User: The target is a DUF3861 domain-containing protein from Bacteroidota.

Target sequence: MAKRTNIYRLTLEQLELASGKTVFQKPIEIDSDNYDDIFGIIEQVNKKNPFNNLGQLVQFAVSLKMFSEIIIKNHNYPFFEKLFPVFGSFMKGLKAALVQDNHS

Starting minibinder: SEEIIVFLSANEDFTPRDYEKILSALRKAKAKGRIVTVRALLLQKDEKTGEERVIFEASLEVTKEDTENELKQVAYRLLFSLN

Co-folded model of the target and the binder:
Amino acid sequence: MAKRTNIYRLTLEQLELASGKTVFQKPIEIDSDNYDDIFGIIEQVNKKNPFNNLGQLVQFAVSLKMFSEIIIKNHNYPFFEKLFPVFGSFMKGLKAALVQDNHS
Amino acid sequence: SEEIIVFLSANEDFTPRDYEKILSALRKAKAKGRIVTVRALLLQKDEKTGEERVIFEASLEVTKEDTENELKQVAYRLLFSLN
Repeated sequence: MAKRTNIYRLTLEQLELASGKTVFQKPIEIDSDNYDDIFGIIEQVNKKNPFNNLGQLVQFAVSLKMFSEIIIKNHNYPFFEKLFPVFGSFMKGLKAALVQDNHS
Repeated sequence: SEEIIVFLSANEDFTPRDYEKILSALRKAKAKGRIVTVRALLLQKDEKTGEERVIFEASLEVTKEDTENELKQVAYRLLFSLN
């Protein structure tokens, strides 16, 4: 029995070039499985508003979960090996930070 | 409806022991030959009172069809889950 995941469509479109020249790059579109509810995460993190900027918040949540899925799927690749302890500690700290206002 | 529970500490940095605890539980769950839920609970101890509370939990189902590589991925999914 396959485990259910969320399925996301990620589109990257280059709107402007730093050079000021015309953009000719076609948008990139991918479909990606992700076990996390990324929209739910955005809502949770937004309660803290840690960036004072919704755009940065969305960018943080999306990039965090897209990146984490890649390292999970490729956990056996040696160049990720040194990252796992640091990332694990980061995730523990993030979880703790997200619930600190829920003391009862 | 069968469940195996793993406890992790929020007061300590991640270590390979956290990963091995979860992977061990996942291997036990697989060995049962039926659908088993593995639930990871992240506990935070209040330094002033000594009281512990669950600040986060994640769970995933495991079956005998899960490969060893899939169990390793599930272990990281439980560790890295935010929701």

All structures and outcomes here are computed, not measured, with each effect inferred by comparing predicted interfaces.

The first step is Gln44Tyr/Tyr76Asn. On the binder's second strand, Gln44 grazes target Ala96, while Tyr76, on its second helix, rests against target Ile72, His75 and Phe84. Tell me if this compromises predicted binding.

Expert: Yes, predicted binding is compromised, so the starting design remains the incumbent. Binder Asn76 keeps only target Ile72, and Tyr44 just brushes target Gln100. Losing the broad aromatic ring is the likelier cause, though the replacements come together.

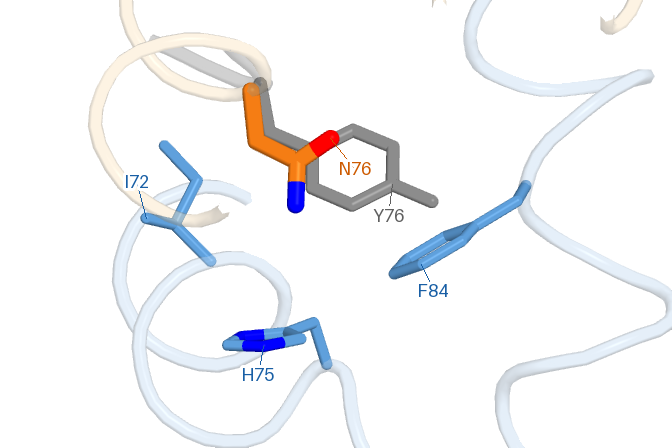
Tyr76Asn beside target Ile72, His75 and Phe84, with the old side chain gray, the new one orange and target residues blue. The close-ups each come from a single predicted structure, whose polar contacts are dashed; the description keeps to bonds found in a majority of the models.

User: Binder Leu60, on the third strand, meets target Tyr35, and Leu78, on the second helix, grazes target Lys95. Rate Leu60Ile/Leu78Gln: helps, hurts, or neutral?

Expert: Neutral in the prediction, and the incumbent stays. Ile60 loses Tyr35, Gln78 remains peripheral, and binder Asp66 loses its salt bridge to target Lys3. Those lost contacts seem dispensable.

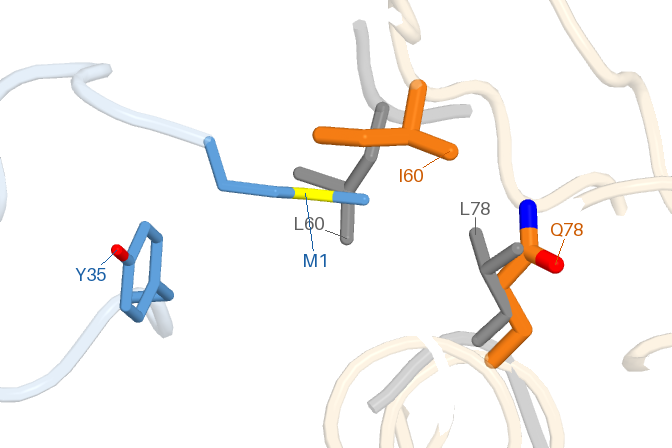
Leu60Ile/Leu78Gln with target Met1 and Tyr35.

User: Binder Ser9, on the first strand, hydrogen-bonds through backbone to target Lys92. Arg53, on the third, bonds to the backbone of target Val99. Can you tell me whether Ser9Val/Arg53Leu improves or worsens modelled binding?

Expert: It worsens modelled binding and is set aside. Val9 preserves the backbone bond, but Leu53 loses touch with the target, and binder Asp13 leaves target Ser89. Leucine's side chain cannot donate arginine's hydrogen bond, which may explain part of the decline.

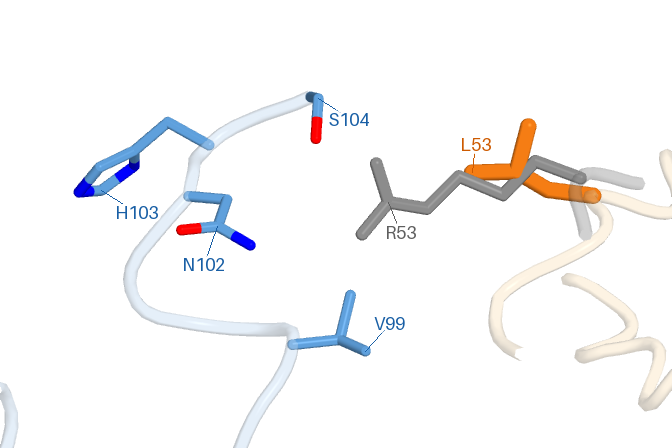
Arg53Leu near target Val99, Asn102 and His103.

User: On the binder's third strand, Ile55 lies against target Ala96 and Val99, and Glu61 has a backbone hydrogen bond with target Lys3. Explain how Ile55Val/Glu61Arg changes predicted binding.

Expert: It erodes predicted binding, so the incumbent holds. Arg61 keeps the backbone bond, while the shorter Val55 only skims Val99. Thinner hydrophobic contact could be responsible, as could a positive charge near Lys3.

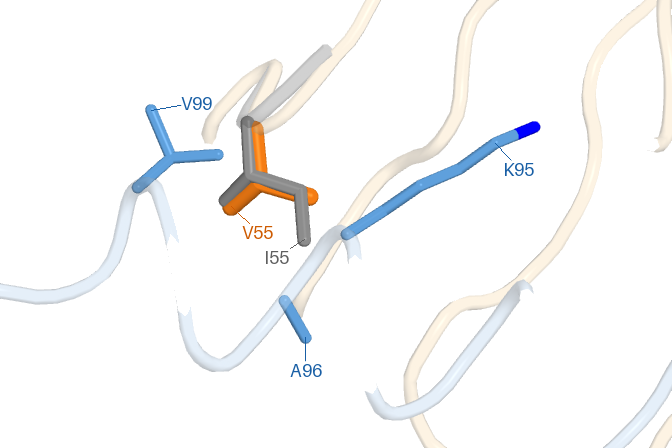
Ile55Val with target Lys95, Ala96 and Val99.

User: Next is Ala10Leu/Thr15Val/Glu61Gln. Binder Ala10, in a loop, and Thr15, on the first helix, have no lasting target contacts, and Glu61 has that bond to target Lys3. Would dropping this from the panel mean missing a better binder?

Expert: Yes, keep it: it is predicted to bind better and becomes the incumbent. Leu10 reaches target Lys92 and Ala96. Val15 settles against target Pro85, Gly88 and Ser89, largely taking over from binder Phe14, and binder Pro16 joins it at Pro85. Gln61 merely grazes target Met1. The added nonpolar contact along this target helix probably drives the gain, although no replacement is isolated.

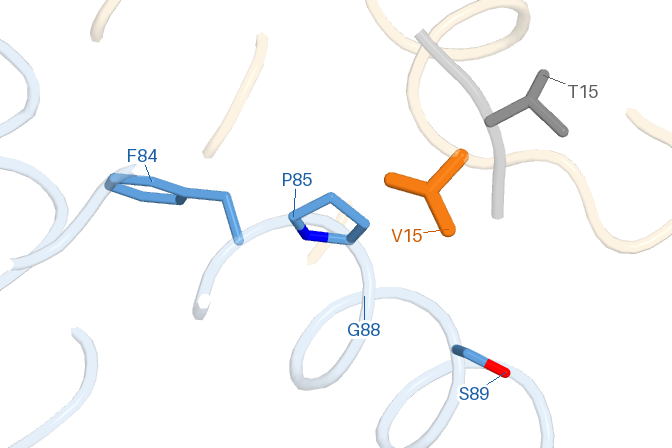
Thr15Val with target Pro85, Gly88 and Ser89.

User: Binder Leu10 now touches target Lys92 and Ala96, while Gln44 has no regular partner. Tell me if Leu10Ser/Gln44Leu compromises binding in the model.

Expert: It does in the model, and neither replacement is kept. Ser10 hardly reaches Lys92 and loses Ala96, while Leu44 only brushes target Gln100. This suggests that position 10 benefits from enough hydrocarbon to cover alanine and the lysine's aliphatic stem.

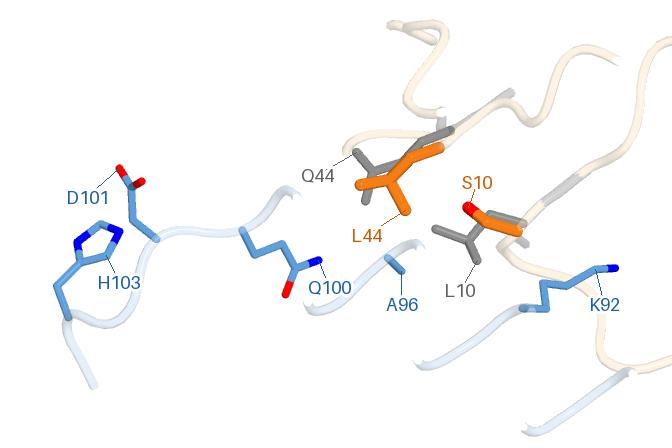
Leu10Ser/Gln44Leu with target Lys92, Ala96 and Gln100.

User: Binder Val15 sits against target Pro85, Gly88 and Ser89, and Lys72, on the second helix, against target His75. Rate Val15Thr/Lys72Arg: helps, hurts, or neutral?

Expert: It hurts predicted binding, leaving the incumbent in place. Arg72 still meets His75, but Thr15 disengages, binder Phe14 returns to the patch, and binder Pro16 loses Pro85. Threonine resembles valine with a hydroxyl in place of one methyl, so the patch appears to prefer a nonpolar partner, though Arg72 may contribute.

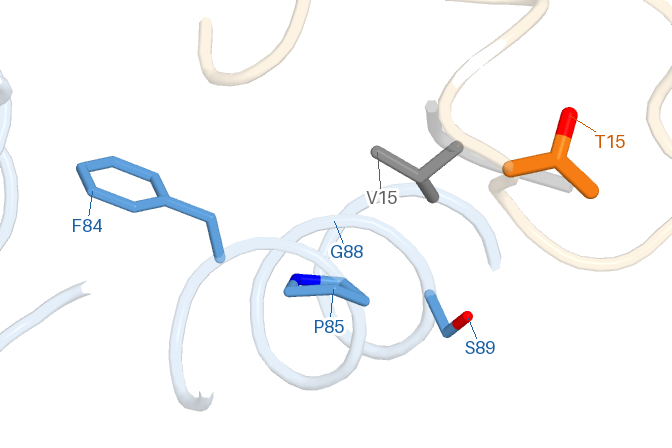
Val15Thr with target Pro85, Gly88 and Ser89.

User: Binder Val15 covers that same patch, Arg53 now just grazes target Val99, and Leu82, in the terminal loop, nestles among target Ile41, Met91 and Leu94. Does Val15Trp/Arg53Leu/Leu82Gln improve or worsen predicted binding?

Expert: It worsens predicted binding greatly and is discarded. Trp15 shifts to target Phe84 and Pro85, and Leu53 makes no stable contact. Gln82 touches target Ile41, Lys65 and Met91 but loses Leu94. An oversized ring at 15 and a polar amide in a hydrophobic pocket are both plausible costs.

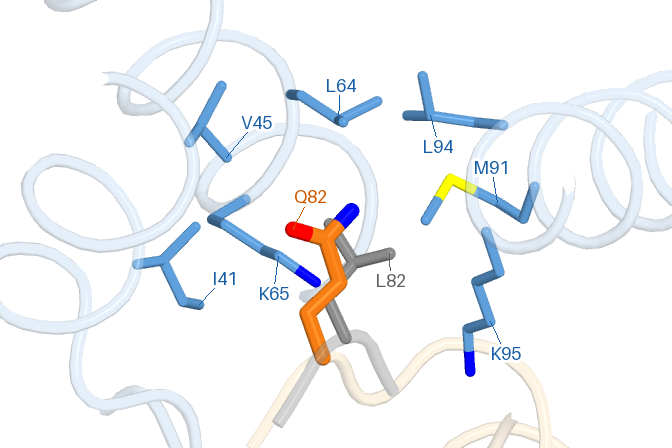
Leu82Gln among target Ile41, Lys65, Met91 and Leu94.

User: Binder Phe56, on the third strand, leans on target Lys95. Phe80, on the second helix, contacts target Ile71, Ile72, Phe84, Phe87, Gly88 and Met91, with a backbone hydrogen bond to Lys65. Briefly, how does Phe56Trp/Phe80Asn change computed binding?

Expert: It erodes computed binding severely, so the incumbent stands. Trp56 still meets Lys95. Asn80 retains the backbone bond, but of the pocket residues it keeps only Phe87 and Met91. A small polar side chain probably leaves this greasy cavity underfilled.

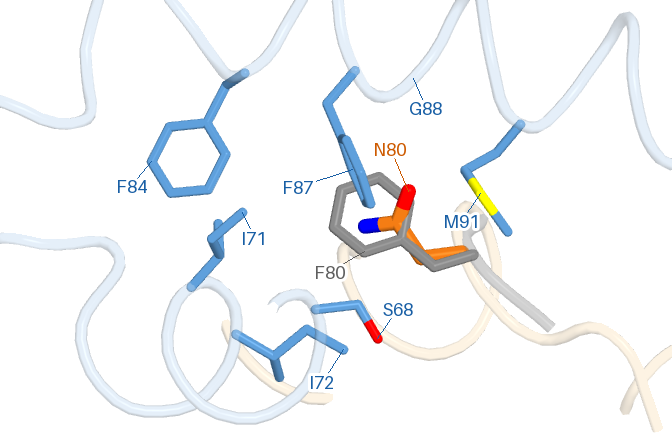
Phe80Asn amid target Ile71, Ile72, Phe84, Phe87, Gly88 and Met91.

User: Binder Lys72 rests on target His75, and Ser81, in the terminal loop, has a backbone hydrogen bond with target Lys95. If I drop Lys72Glu/Ser81Ala, would I miss a better binder?

Expert: Yes, it is expected to bind better, and it is the new incumbent. Glu72 keeps the His75 contact and adds a hydrogen bond to it. Ala81 loses its bond and only skims target Lys65 and Lys95, while binder Leu82 gains contact with Lys65. A carboxylate can accept a hydrogen bond from histidine, which may account for the gain, but Ala81 could share the credit.

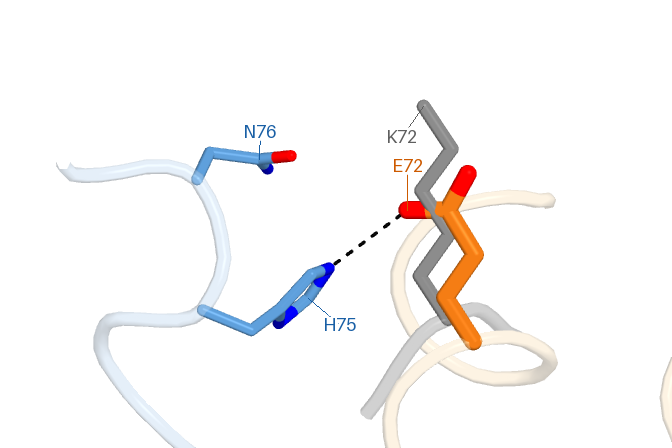
Lys72Glu with target His75 and Asn76.

User: Binder Glu12, in the first loop, has a backbone hydrogen bond with target Lys92, and binder Gln44 still lacks a partner. Tell me if Glu12Asp/Gln44Glu compromises predicted binding.

Expert: It doesn't; it strengthens predicted binding, and both replacements enter the incumbent. Asp12 preserves the backbone bond, and Glu44 forms a hydrogen bond with target Gln100. That pairing of carboxylate and amide is the visible addition, though the shorter acid at 12 may also help.

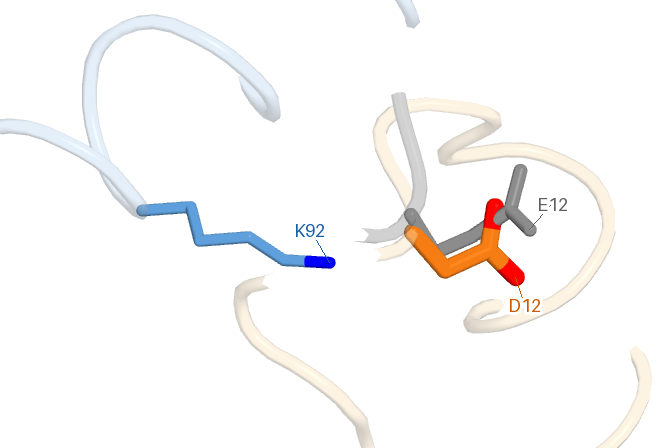
Glu12Asp beside target Lys92.

User: Binder Leu26, on the first helix, makes no target contact. Leu42, on the second strand, lies against target Lys92 and Lys95, and Leu78 grazes Lys95. Rate Leu26Val/Leu42Ile/Leu78Phe: helps, hurts, or neutral?

Expert: Computed to be neutral, so none is carried forward. Ile42 touches both lysines, Val26 stays out of the interface, and Phe78 remains marginal. Small gains and losses elsewhere seem to cancel, and either aliphatic residue apparently serves at 42.

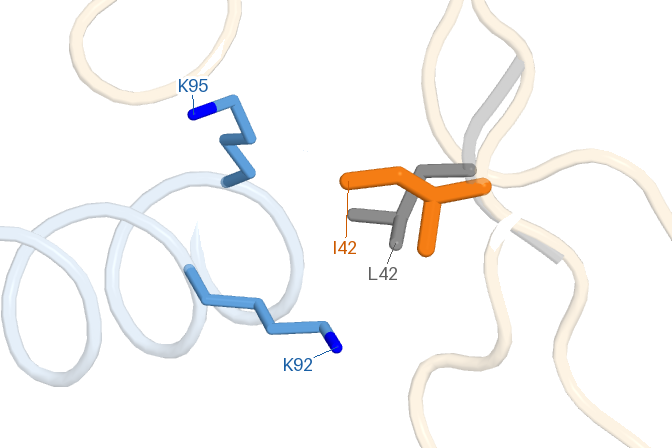
Leu42Ile with target Lys92 and Lys95.

User: Binder Val15 contacts target Pro85, Gly88 and Ser89, Leu42 contacts the two lysines, and Glu44 bonds to target Gln100. Can you tell me whether Val15Phe/Leu42Pro/Glu44Trp improves or worsens modelled binding?

Expert: Modelled binding is far worse, and the incumbent stays. Phe15 moves to target Phe84 and Pro85, as tryptophan did, while Pro42 and Trp44 both disengage. Binder Ser9 and Asp12 also lose their backbone bonds to target Lys92. Proline lacks the backbone NH used in strand pairing, so it may distort the sheet and the neighboring loop.

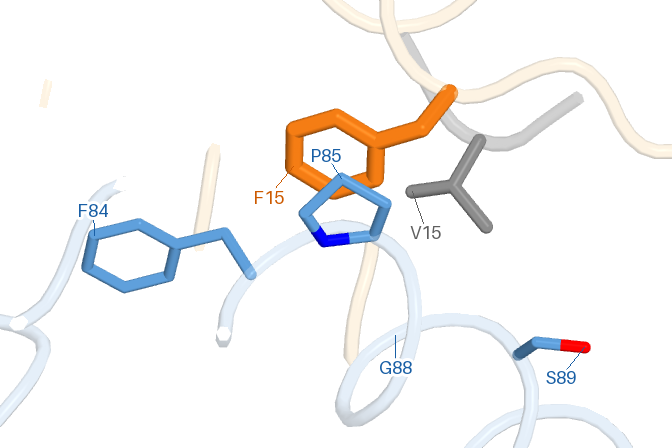
Val15Phe with target Phe84, Pro85, Gly88 and Ser89.

User: Binder Glu20, on the first helix, has no target partner, and Leu78 only skims target Lys95. How does Glu20Arg/Leu78Phe change predicted binding?

Expert: It leaves predicted binding about as is, and the incumbent with it. Arg20 finds no partner, and Phe78 again only grazes Lys95. Both probably lie too far outside the interface to matter much.

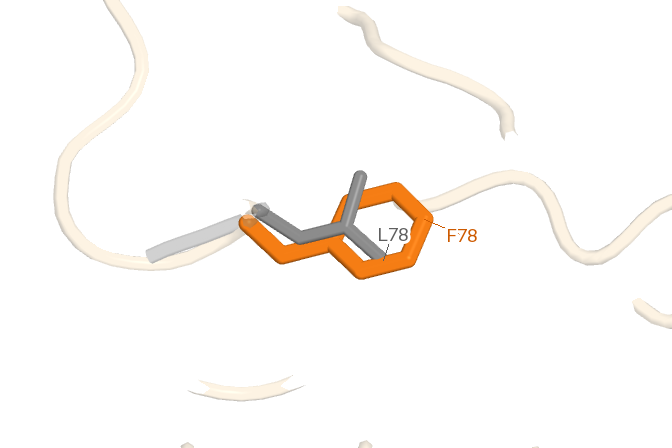
Leu78Phe, with no target residue close enough to be drawn.

User: On the binder's third strand, Arg53 now brushes target His103, and Gln61 brushes target Lys3. I'm tempted to drop Arg53Lys/Gln61Glu. Would that mean missing a better binder?

Expert: No, it is predicted to bind about the same and is not adopted. Lys53 has no lasting contact, and Glu61 grazes target Met1. Since restoring glutamate has no evident cost, the earlier gain more likely came from Leu10 and Val15 than from Gln61.

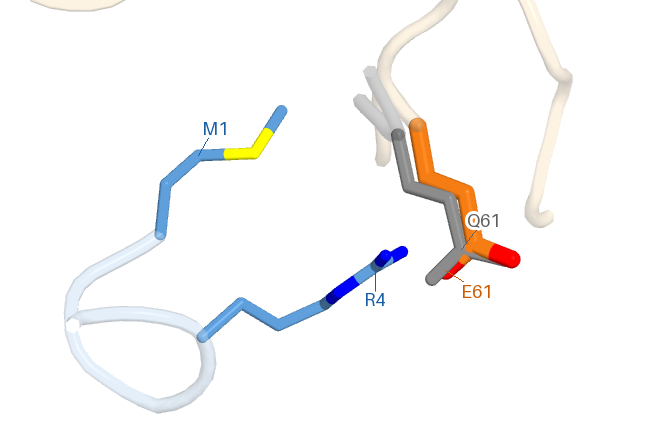
Gln61Glu near target Met1 and Arg4.

User: On the binder's second helix, Leu79 has a backbone hydrogen bond with target Lys95, and Phe80 fills the pocket around target Phe84, Phe87 and Met91. Tell me if Leu79Asp/Phe80Val compromises predicted binding.

Expert: Yes, the prediction is far worse, and the incumbent remains. The binder cannot be placed reliably, so new contacts are unknown. Valine is probably too small for the pocket, and aspartate may destabilize the helix.

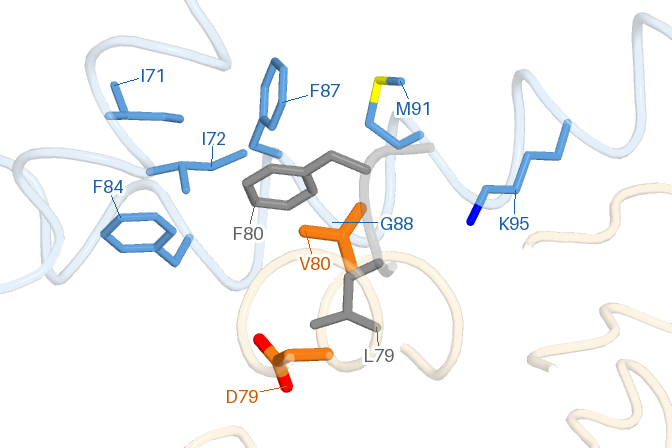
Phe80Val/Leu79Asp laid onto the earlier design's pose, with target Ile71, Phe84, Phe87, Met91 and Lys95.

User: Binder Ile55 touches target Ala96, and Leu78 grazes target Lys95. Arg77, on the second helix, lies against target Tyr35 and Ile72 and forms a salt bridge with Glu69. Rate Ile55Glu/Arg77Ile/Leu78Asn: helps, hurts, or neutral?

Expert: It hurts predicted binding badly and is rejected. No trustworthy bound arrangement emerges, so the cause is uncertain. Isoleucine cannot make the salt bridge, glutamate brings charge to a nonpolar contact, and asparagine is a poor helix former.

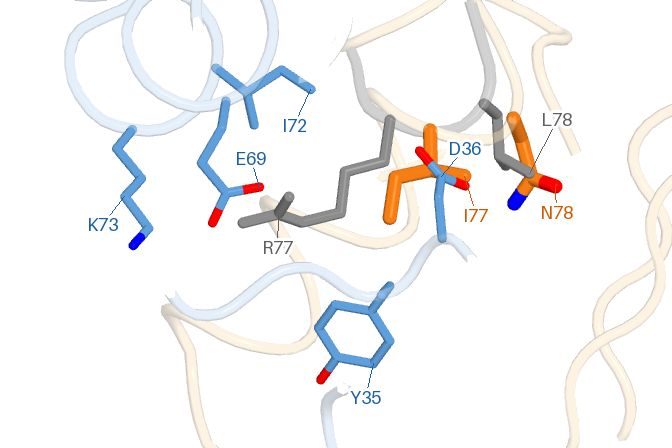
Arg77Ile/Leu78Asn with target Tyr35, Glu69 and Ile72.

User: Binder Leu79 has its backbone bond with target Lys95, Phe80 occupies the hydrophobic pocket, and Ala81 skims target Lys65 and Lys95. Does Leu79Ala/Phe80Tyr/Ala81Gly improve or worsen computed binding?

Expert: It worsens computed binding sharply, so the incumbent is unchanged. Again the binder's placement is too uncertain to read contacts from. Tyrosine's hydroxyl may be unwelcome in the pocket, but losing leucine's bulk and adding a flexible glycine could also unsettle the helix end.

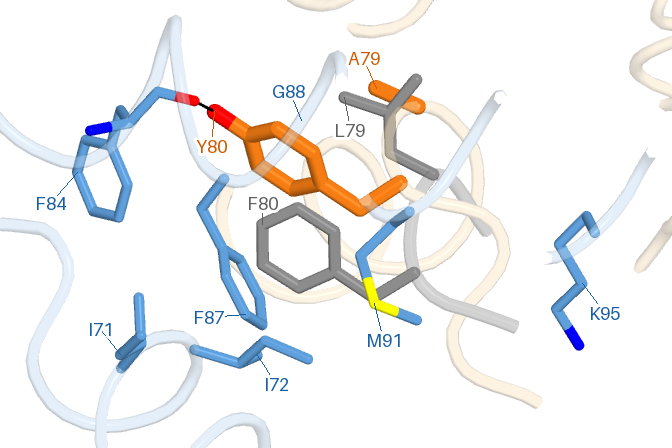
Phe80Tyr/Leu79Ala with target Ile71, Phe84, Phe87, Met91 and Lys95.

User: Which design comes out best overall?

Expert: The one carrying Ala10Leu/Glu12Asp/Thr15Val/Gln44Glu/Glu61Gln/Lys72Glu/Ser81Ala. It is predicted to bind far better than the starting design, with a confidently modelled interface.

Final sequence: SEEIIVFLSLNDDFVPRDYEKILSALRKAKAKGRIVTVRALLLEKDEKTGEERVIFEASLQVTKEDTENELEQVAYRLLFALN

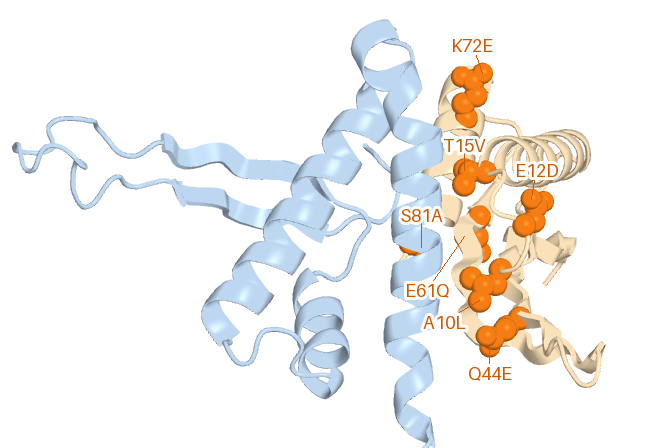
The whole final complex, with the target pale blue, the binder pale orange and side chains that differ from the start as orange spheres.

User: What does this target want from a binder?

Expert: The predictions favor a hydrophobic center, bearing in mind that every step combines replacements. Binder Phe80 fills the pocket lined by target Ile71, Ile72, Phe84, Phe87 and Met91. Beside it, Leu82 meets target Ile41, Met91 and Leu94, and the ring of Tyr76 spans target Ile72, His75 and Phe84.

Along the target helix from Pro85 to Ala96, they favor aliphatic binder residues: a compact valine at 15, leucine at 10, leucine or isoleucine at 42, and isoleucine at 55. Around the edge they favor matched polar partners, pairing binder Arg77 with target Glu69, Glu72 with His75 and Glu44 with Gln100, while the binder's first loop keeps its backbone bonds to target Lys92. Binder positions 20, 26 and 60 tolerate the replacements tried, and 78 accepts glutamine or phenylalanine.

The modelled outcomes argue against giving up phenylalanine at binder position 80, small or polar residues at 10, 76 or 82, threonine or large rings at 15, and proline in the strand at 42.